Client: I have a 66-residue minibinder for a stage 0 sporulation protein A homolog. How does it sit on the target?

Target sequence: MKILVVDDSNFVRSLVGKTLQINIPALELLMANNGVEGYNLYCTEKPDLIVMDLLMPEMNGWELIKKIREVDLNIKIIVLSADIQKATRDEIEQFGIIAFIHKPFNKEKAAQLINIVKEESGA

Starting binder: MNFSEEIREVFKEQAFEMYLEEYPEEKEKYENNPSEEIKEKALEILMKEHPEELEYYKELWEEENQ

Folding the sequences together gives this model.
Amino acid sequence: MKILVVDDSNFVRSLVGKTLQINIPALELLMANNGVEGYNLYCTEKPDLIVMDLLMPEMNGWELIKKIREVDLNIKIIVLSADIQKATRDEIEQFGIIAFIHKPFNKEKAAQLINIVKEESGA
Amino acid sequence: MNFSEEIREVFKEQAFEMYLEEYPEEKEKYENNPSEEIKEKALEILMKEHPEELEYYKELWEEENQ
């Protein structure tokens, strides 16, 4: 399973990656530190799932989701963000986001992410 | 938040790398000869900005290295 993690915080991005590596067998992990790099990796590497932040400089997460959904309706998208406003039901349905997880990425949120990823991989 | 000496050194190095990325104007000052003082400062910033994530990471590191 190939997962792309997009987050502008090196610490959070590394922590998410480590969580996934420990818990998801046969994981191929890709990392991007902004939306532009994230989109480029999506185009070149074709990941099965993206875990992304919304609050990013240059290209925010909503812009990234929109660009991806213009060309790919199948890739699975999980949002992990400190954004204090919750996504509306319409935004979640419009963009097909499978989960919205609020930072801080503590033990409880990590367990939530692991469970979702395992369900989506057929484990 | 209490860290063993081993994990504290790991977190200091990670915090220092993040500090240099956030403050690139200081990169020339510290990149070849970082002081313990700037690494400690960087760790204090990380502890202020990401306390819950750091606690979770501590637990992961301990499980992996125990």

Consultant: Every structure and binding outcome here comes from a predictive model, not from measurement. The binder's fourth helix lies across the target's F11, L15 and K18 and the stretch from P104 to K107. Binder M18, L46, H50, E53, L54 and Y57 surround the target's F11 ring, while binder E59 and E64 form salt bridges with target K107 and K18.

Client: Each step makes substitutions in the running best, which is replaced only when outperformed. First come E21Q and Y56E. Binder E21 grazes target N10, while Y56 rests against target L15, F105, N106, K107 and A110 and hydrogen-bonds to T19.

Consultant: Predicted affinity decreases sharply, and no reliable binding arrangement emerges. Putting a charge into the partly nonpolar site that the tyrosine covers is the likelier cause, though E21Q is not tested separately.

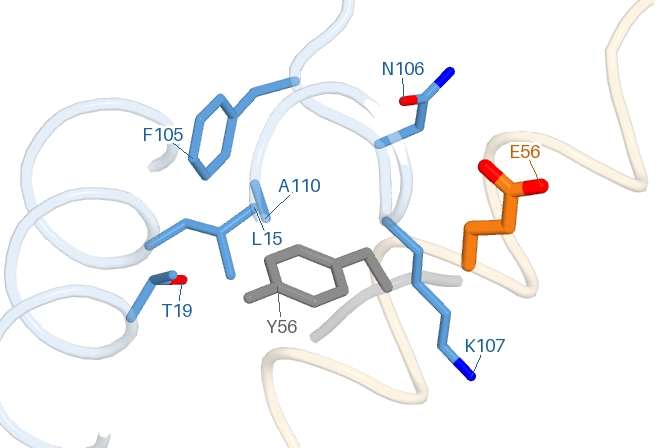
Y56E among target L15, T19, F105 and K107, with the old side chain gray, the new one orange and target residues blue. These views use one predicted model apiece and draw its polar contacts as dashes; only those that persist from model to model count as bonds in the text.

Client: What about L46D with E53Q? Binder L46 touches target F11, and E53 lies against target F11, L15, P104 and F105, hydrogen-bonding to the F105 backbone.

Consultant: The calculation strongly disfavors the pair and cannot place the binder with confidence. Aspartate is a poor partner for an aromatic ring, and neutral glutamine may accept the backbone hydrogen bond less well. Either could be responsible.

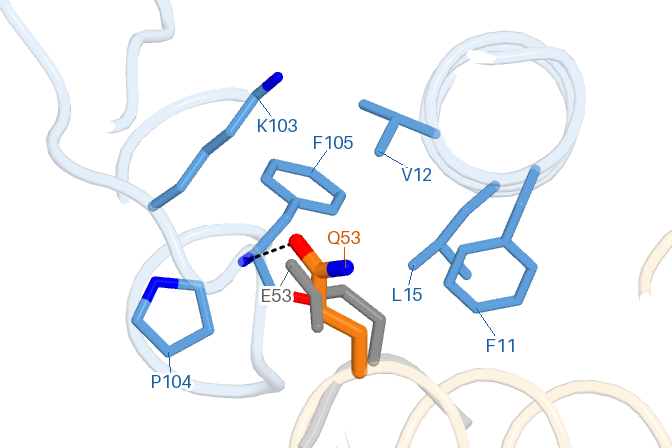
E53Q near target F11, L15, P104 and F105.

Client: Next are M18D and E63K. Binder M18 leans on target F11, and E63 has no lasting contact.

Consultant: This variant outperforms the start in silico and becomes the running best. D18 hydrogen-bonds to target S9 and the backbone of N10 and F11. Binder F11 and Q14 now reach the target's F11, and Q14 bonds to target S14. Aspartate probably caps the start of the target helix, where backbone NH groups need partners. K63 lies near the like-charged target K107, so it seems the less likely contributor.

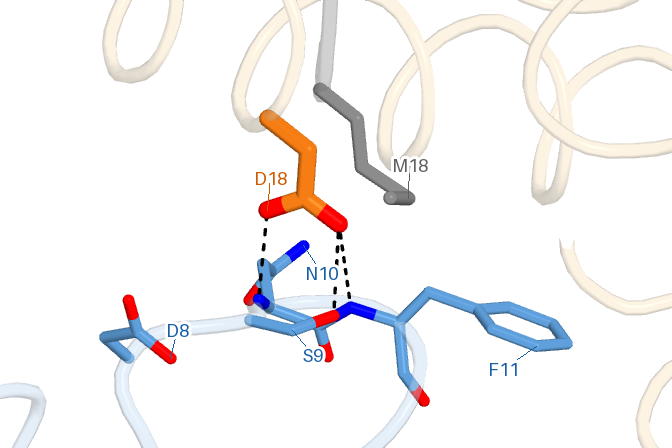
M18D beside target D8, S9, N10 and F11.

Client: And L46I with E59P? The leucine contacts target F11, and the glutamate pairs with target K107.

Consultant: They are expected to hurt badly, and the model finds no trustworthy complex. Proline removes the salt bridge and may distort the main binding helix, obscuring any effect of the isoleucine.

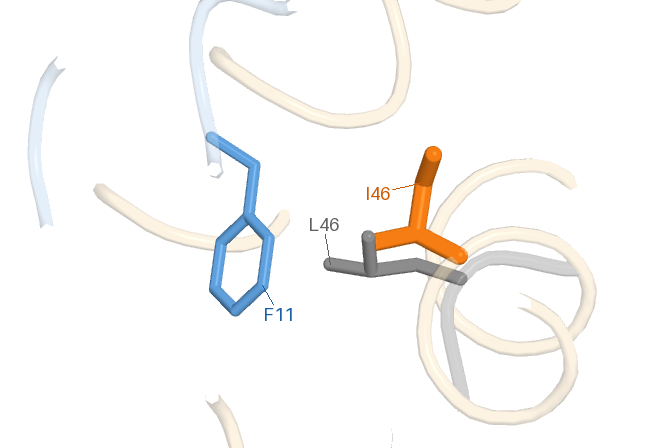
L46I near target F11, with the variant overlaid on the earlier design's pose.

Client: How do Q14V and E53R fare? Binder Q14 touches target F11 and bonds to S14, while E53 holds the target's F105 backbone.

Consultant: They underperform by a wide margin in silico, again without a dependable placement. Arginine is bulky and cannot accept a hydrogen bond as glutamate does, and valine cannot bond to the target's serine. Both losses may matter.

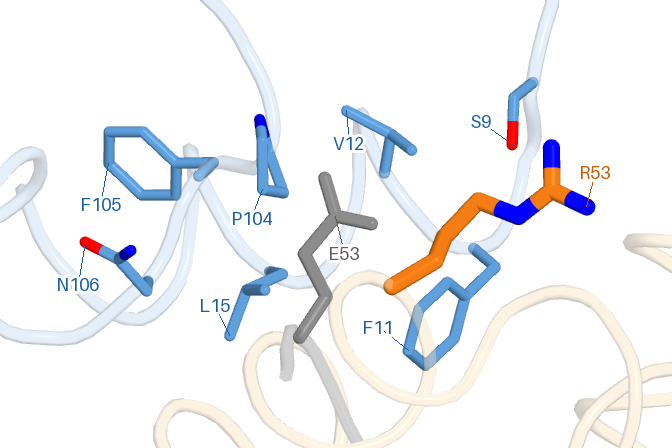
E53R near target F11, L15, P104 and F105, superimposed on the earlier design's pose.

Client: Consider L46E and E64Y. Binder L46 borders target F11, and E64 makes the salt bridge to target K18.

Consultant: Predicted affinity decreases steeply. Y64 finds target I22 but gives up the salt bridge, and E46 hardly reaches target F11. Binder H50 also leaves that ring, and Q14 loses its bond to target S14. A charge at 46 plausibly loosens the pocket around the ring.

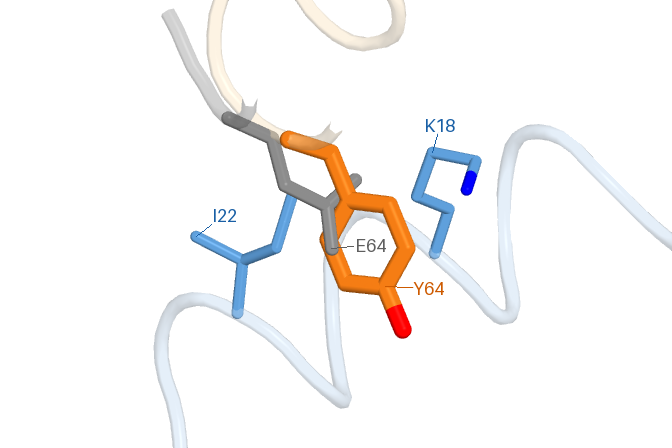
E64Y beside target K18 and I22.

Client: What happens with Q14F and E53D? Binder Q14 meets target F11 and S14, and E53 spans target F11, L15, P104 and F105.

Consultant: The pair is expected to reduce affinity. F14 lies against target N10, F11 and S14. D53 keeps the backbone hydrogen bond but no longer touches target L15, so the shorter side chain may fill the site less well. This step alone cannot apportion the blame.

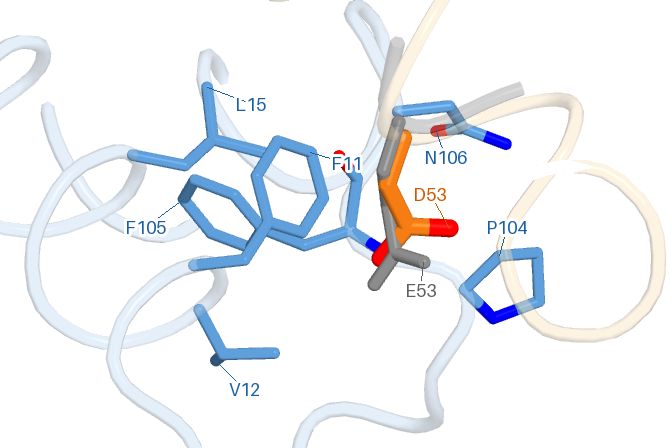
E53D among target F11, L15, P104 and F105.

Client: And N2K with E5K? Neither binder residue has a steady contact with the target.

Consultant: Predicted affinity is essentially unchanged, so the running best stays. Neither lysine engages the target, which probably explains why the added positive charge matters so little.

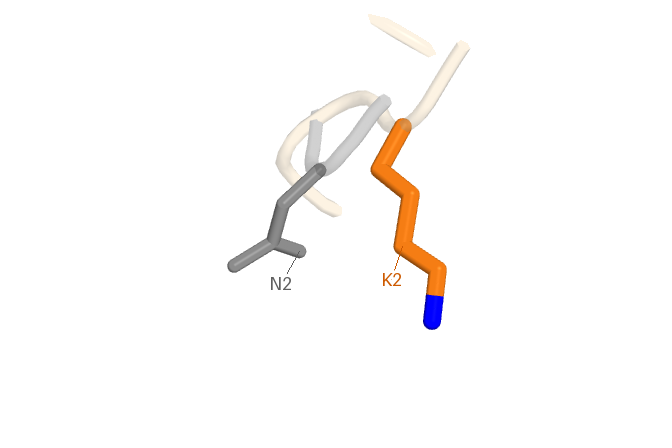
N2K, with no target residue close enough to be drawn.

Client: Now F11I and E53L. The binder's F11 touches the target's F11, and E53 bonds to the target's F105 backbone.

Consultant: These are heavily disfavored by the calculation. I11 still meets the target ring, and L53 touches target F11, P104 and F105, but its hydrogen bond and L15 contact are gone. Binder H50 loses the ring too, while Q14 and K63 pick up target N10 and I22. Leucine may be covering a backbone group without satisfying it.

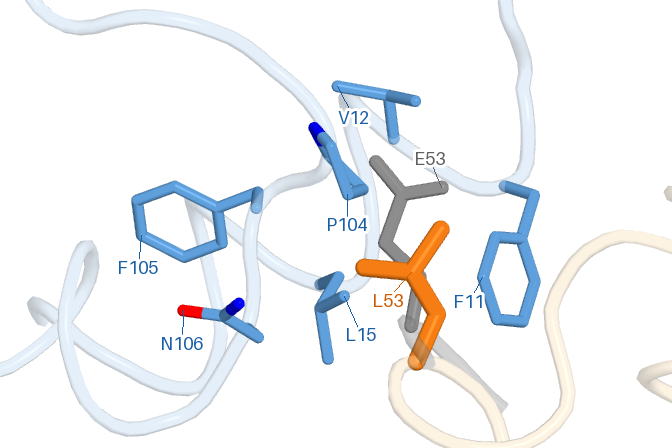
E53L near target F11, L15, P104 and F105.

Client: What of E52N with E53R? Binder E52 rests on target P104, next to E53 and its bond to target F105.

Consultant: A large decrease in affinity is predicted, with no credible docked structure. Both variants carrying R53 behave this way, which suggests that a long, positive side chain does not suit the site.

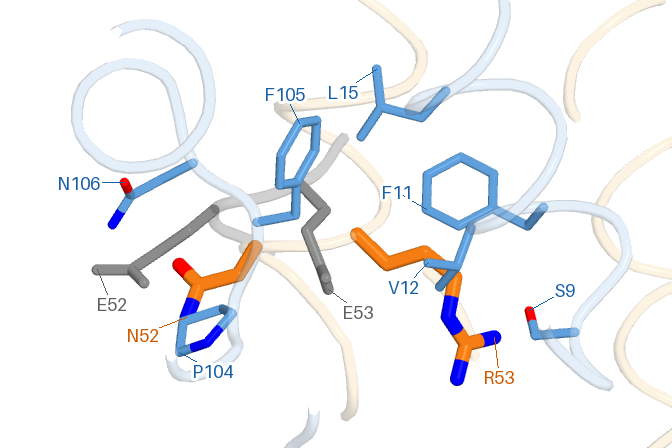
E53R and E52N near target F11, P104, F105 and N106, laid over the earlier design's pose.

Client: Take Q14F with S35T. Binder Q14 touches target F11 and bonds to S14, while S35 sits in a loop without steady target contact.

Consultant: This combination is expected to enhance affinity, and it becomes the running best. F14 covers target N10, F11 and S14, although binder Y57 loses its contacts with S14. T35 does not engage the target, so the added aromatic packing is the likelier benefit. That also points to E53D as the liability when it accompanied Q14F.

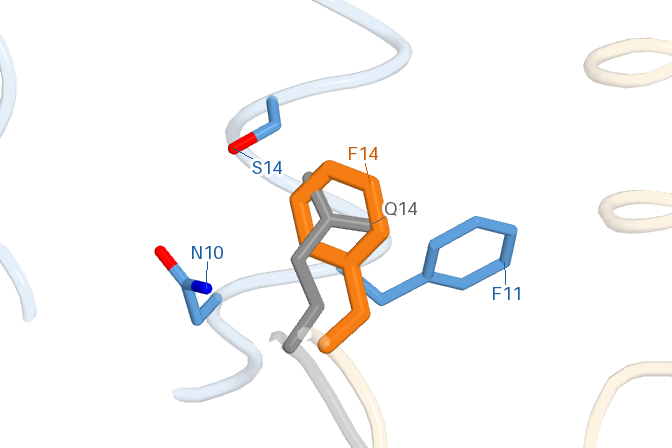
Q14F against target N10, F11 and S14.

Client: How about E59Y and L60N? Binder E59 pairs with target K107, and L60 lies on target K18.

Consultant: The calculation has no real preference, so neither is kept. Y59 rests against target K107 and hydrogen-bonds to it, while N60 only brushes target L15 and T19. Binder D18 gains a bond to target N10, but F14 and E17 lose contacts there, and Y57 leaves target K18. Gains and losses may cancel.

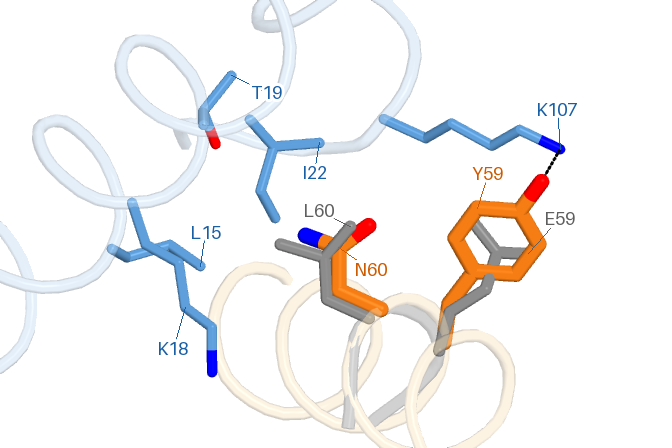
L60N and E59Y near target L15, K18, T19 and K107.

Client: Then D18E and E64D? Binder D18 bonds to target S9 and the N10 and F11 backbone, and E64 pairs with target K18.

Consultant: Predicted affinity decreases markedly. E18 keeps those hydrogen bonds, losing only its packing against target N10, and D64 keeps the salt bridge. The contacts do not explain so large a drop, though side-chain length may matter at either position.

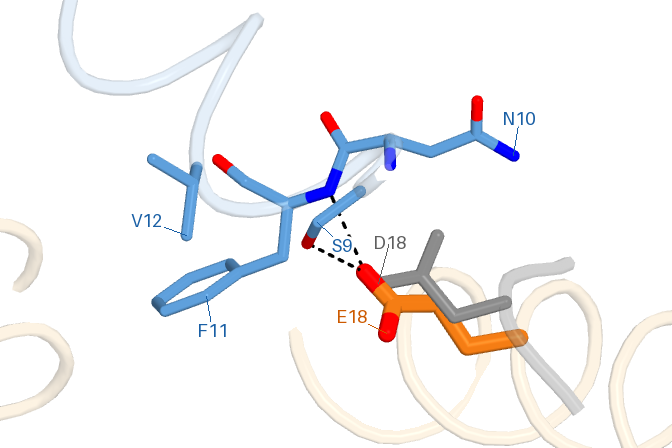
D18E beside target S9, N10, F11 and V12.

Client: What about E53L with Y56M? Binder E53 bonds to the target's F105 backbone, and Y56 stretches from target L15 and T19 to K107 and A110.

Consultant: They are expected to hurt severely, and no convincing complex forms in the model. Both hydrogen-bonding groups are removed. L53 has already appeared in a strongly disfavored variant, so this says little about methionine itself.

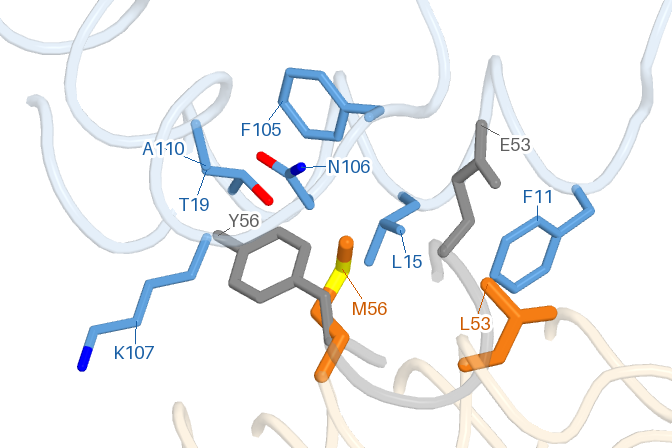
Y56M and E53L among target F11, L15, T19, F105 and K107.

Client: And N2H with Y56V? Binder N2 makes no steady contact, while Y56 bonds to target T19 and covers L15, F105, N106, K107 and A110.

Consultant: The calculation favors this pair, making it the running best. H2 stays clear of the target. V56 keeps target L15, N106 and K107 but gives up the rest, while binder E52 gains target N106, L60 gains T19 and E64 gains I22. A smaller nonpolar side chain may let the helix settle closer. Evidently the tyrosine's hydrogen bond is dispensable in the model.

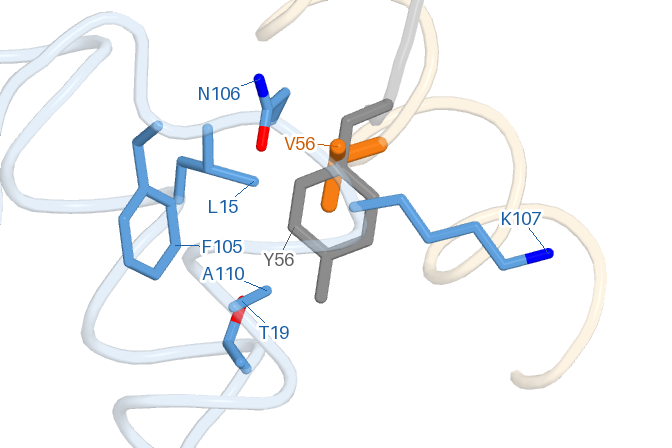
Y56V among target L15, T19, F105, N106 and K107.

Client: Next, I45E and L54V. Binder I45 has no stable target contact, and L54 touches target F11.

Consultant: The variant underperforms in silico. E45 makes no steady contact either, and V54 still touches the ring, so the contacts give no clear reason. Valine may fit less snugly or support the helix less well.

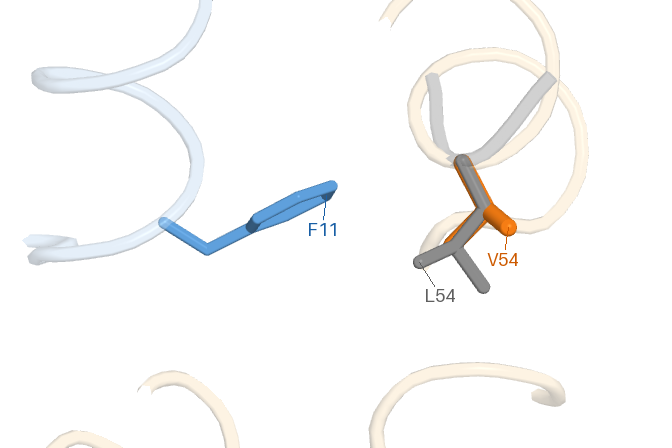
L54V beside target F11.

Client: What do L54F and Y57L do? Both binder residues meet target F11, and Y57 also reaches target L15 and K18.

Consultant: They are expected to reduce affinity greatly. F54 scarcely touches the target ring and L57 loses target K18, although binder V56 gains target F105. Phenylalanine may be too bulky for its place, and leucine too short to cover the tyrosine's surface.

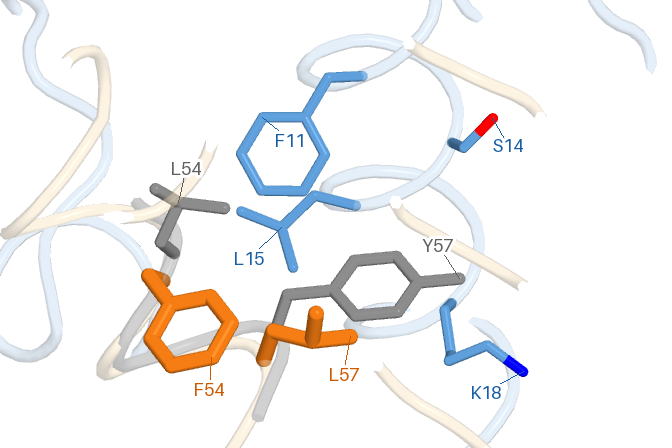
Y57L and L54F near target F11, S14, L15 and K18.

Client: How do D18G and E59Y compare? Binder D18 bonds to target S9, N10 and F11, while E59 now only skims target K107.

Consultant: They underperform drastically in silico. G18 has no steady target contact, and Y59 lies against target K107. Since E59Y was tolerated in an earlier pairing, glycine is the likelier cause: it removes the cap on the target helix and may weaken the binder's own helix.

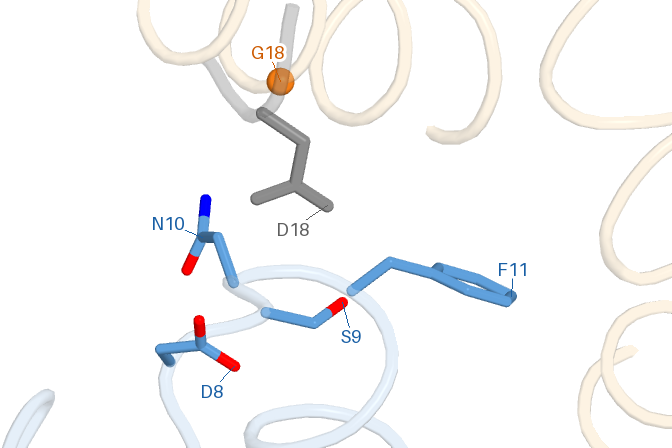
D18G near target D8, S9, N10 and F11.

Client: And E52N with L54V? Binder E52 touches target P104 and N106, and L54 touches target F11.

Consultant: Predicted affinity decreases, though N52 and V54 keep the same partners. Both variants carrying V54 are disfavored, which suggests leucine fits better, but neither isolates it.

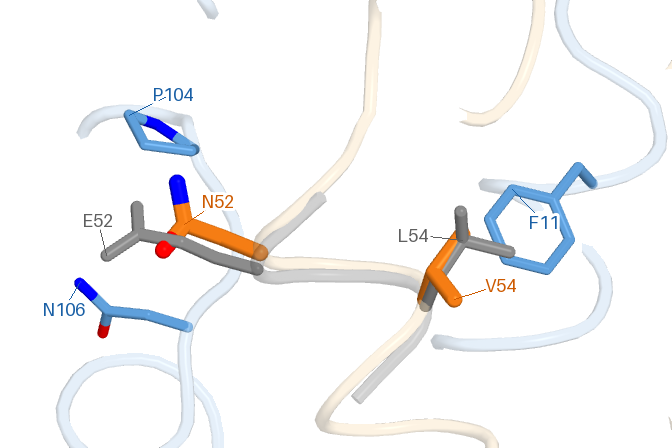
E52N and L54V near target F11, P104 and N106.

Client: Which design comes out best overall?

Consultant: The one carrying M18D, E63K, Q14F, S35T, N2H and Y56V. It far outperforms the start in silico, and its interface is predicted with confidence.

Final binder: MHFSEEIREVFKEFAFEDYLEEYPEEKEKYENNPTEEIKEKALEILMKEHPEELEVYKELWEKENQ

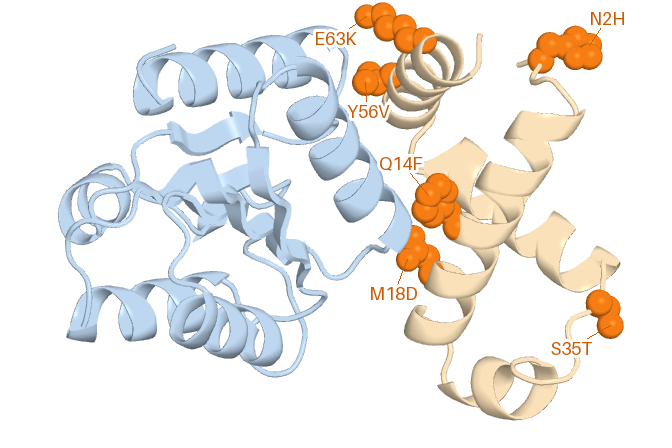
The final complex, with the target pale blue, the binder pale orange and side chains that differ from the start as orange spheres.

Client: So what does this target want from a binder?

Consultant: The predictions favor a close-fitting, largely nonpolar pocket around the target's F11, built from binder F11, F14, L46, H50, L54 and Y57. Acidic side chains flank it: aspartate at binder position 18 for the start of the target helix, and glutamate at 53 for the target's F105 backbone. Along the fourth helix, they favor a compact valine at 56 against target L15, with L60 and E64 meeting target K18 and I22. Binder positions 2, 5 and 59 appear more tolerant.

They disfavor variants that replace E53, change D18 to glycine or glutamate, put an acid at 46 or 56, resize L54, shorten Y57 or insert proline into the binding helix. Because every substitution comes with a partner, each of these preferences is an inference from paired changes.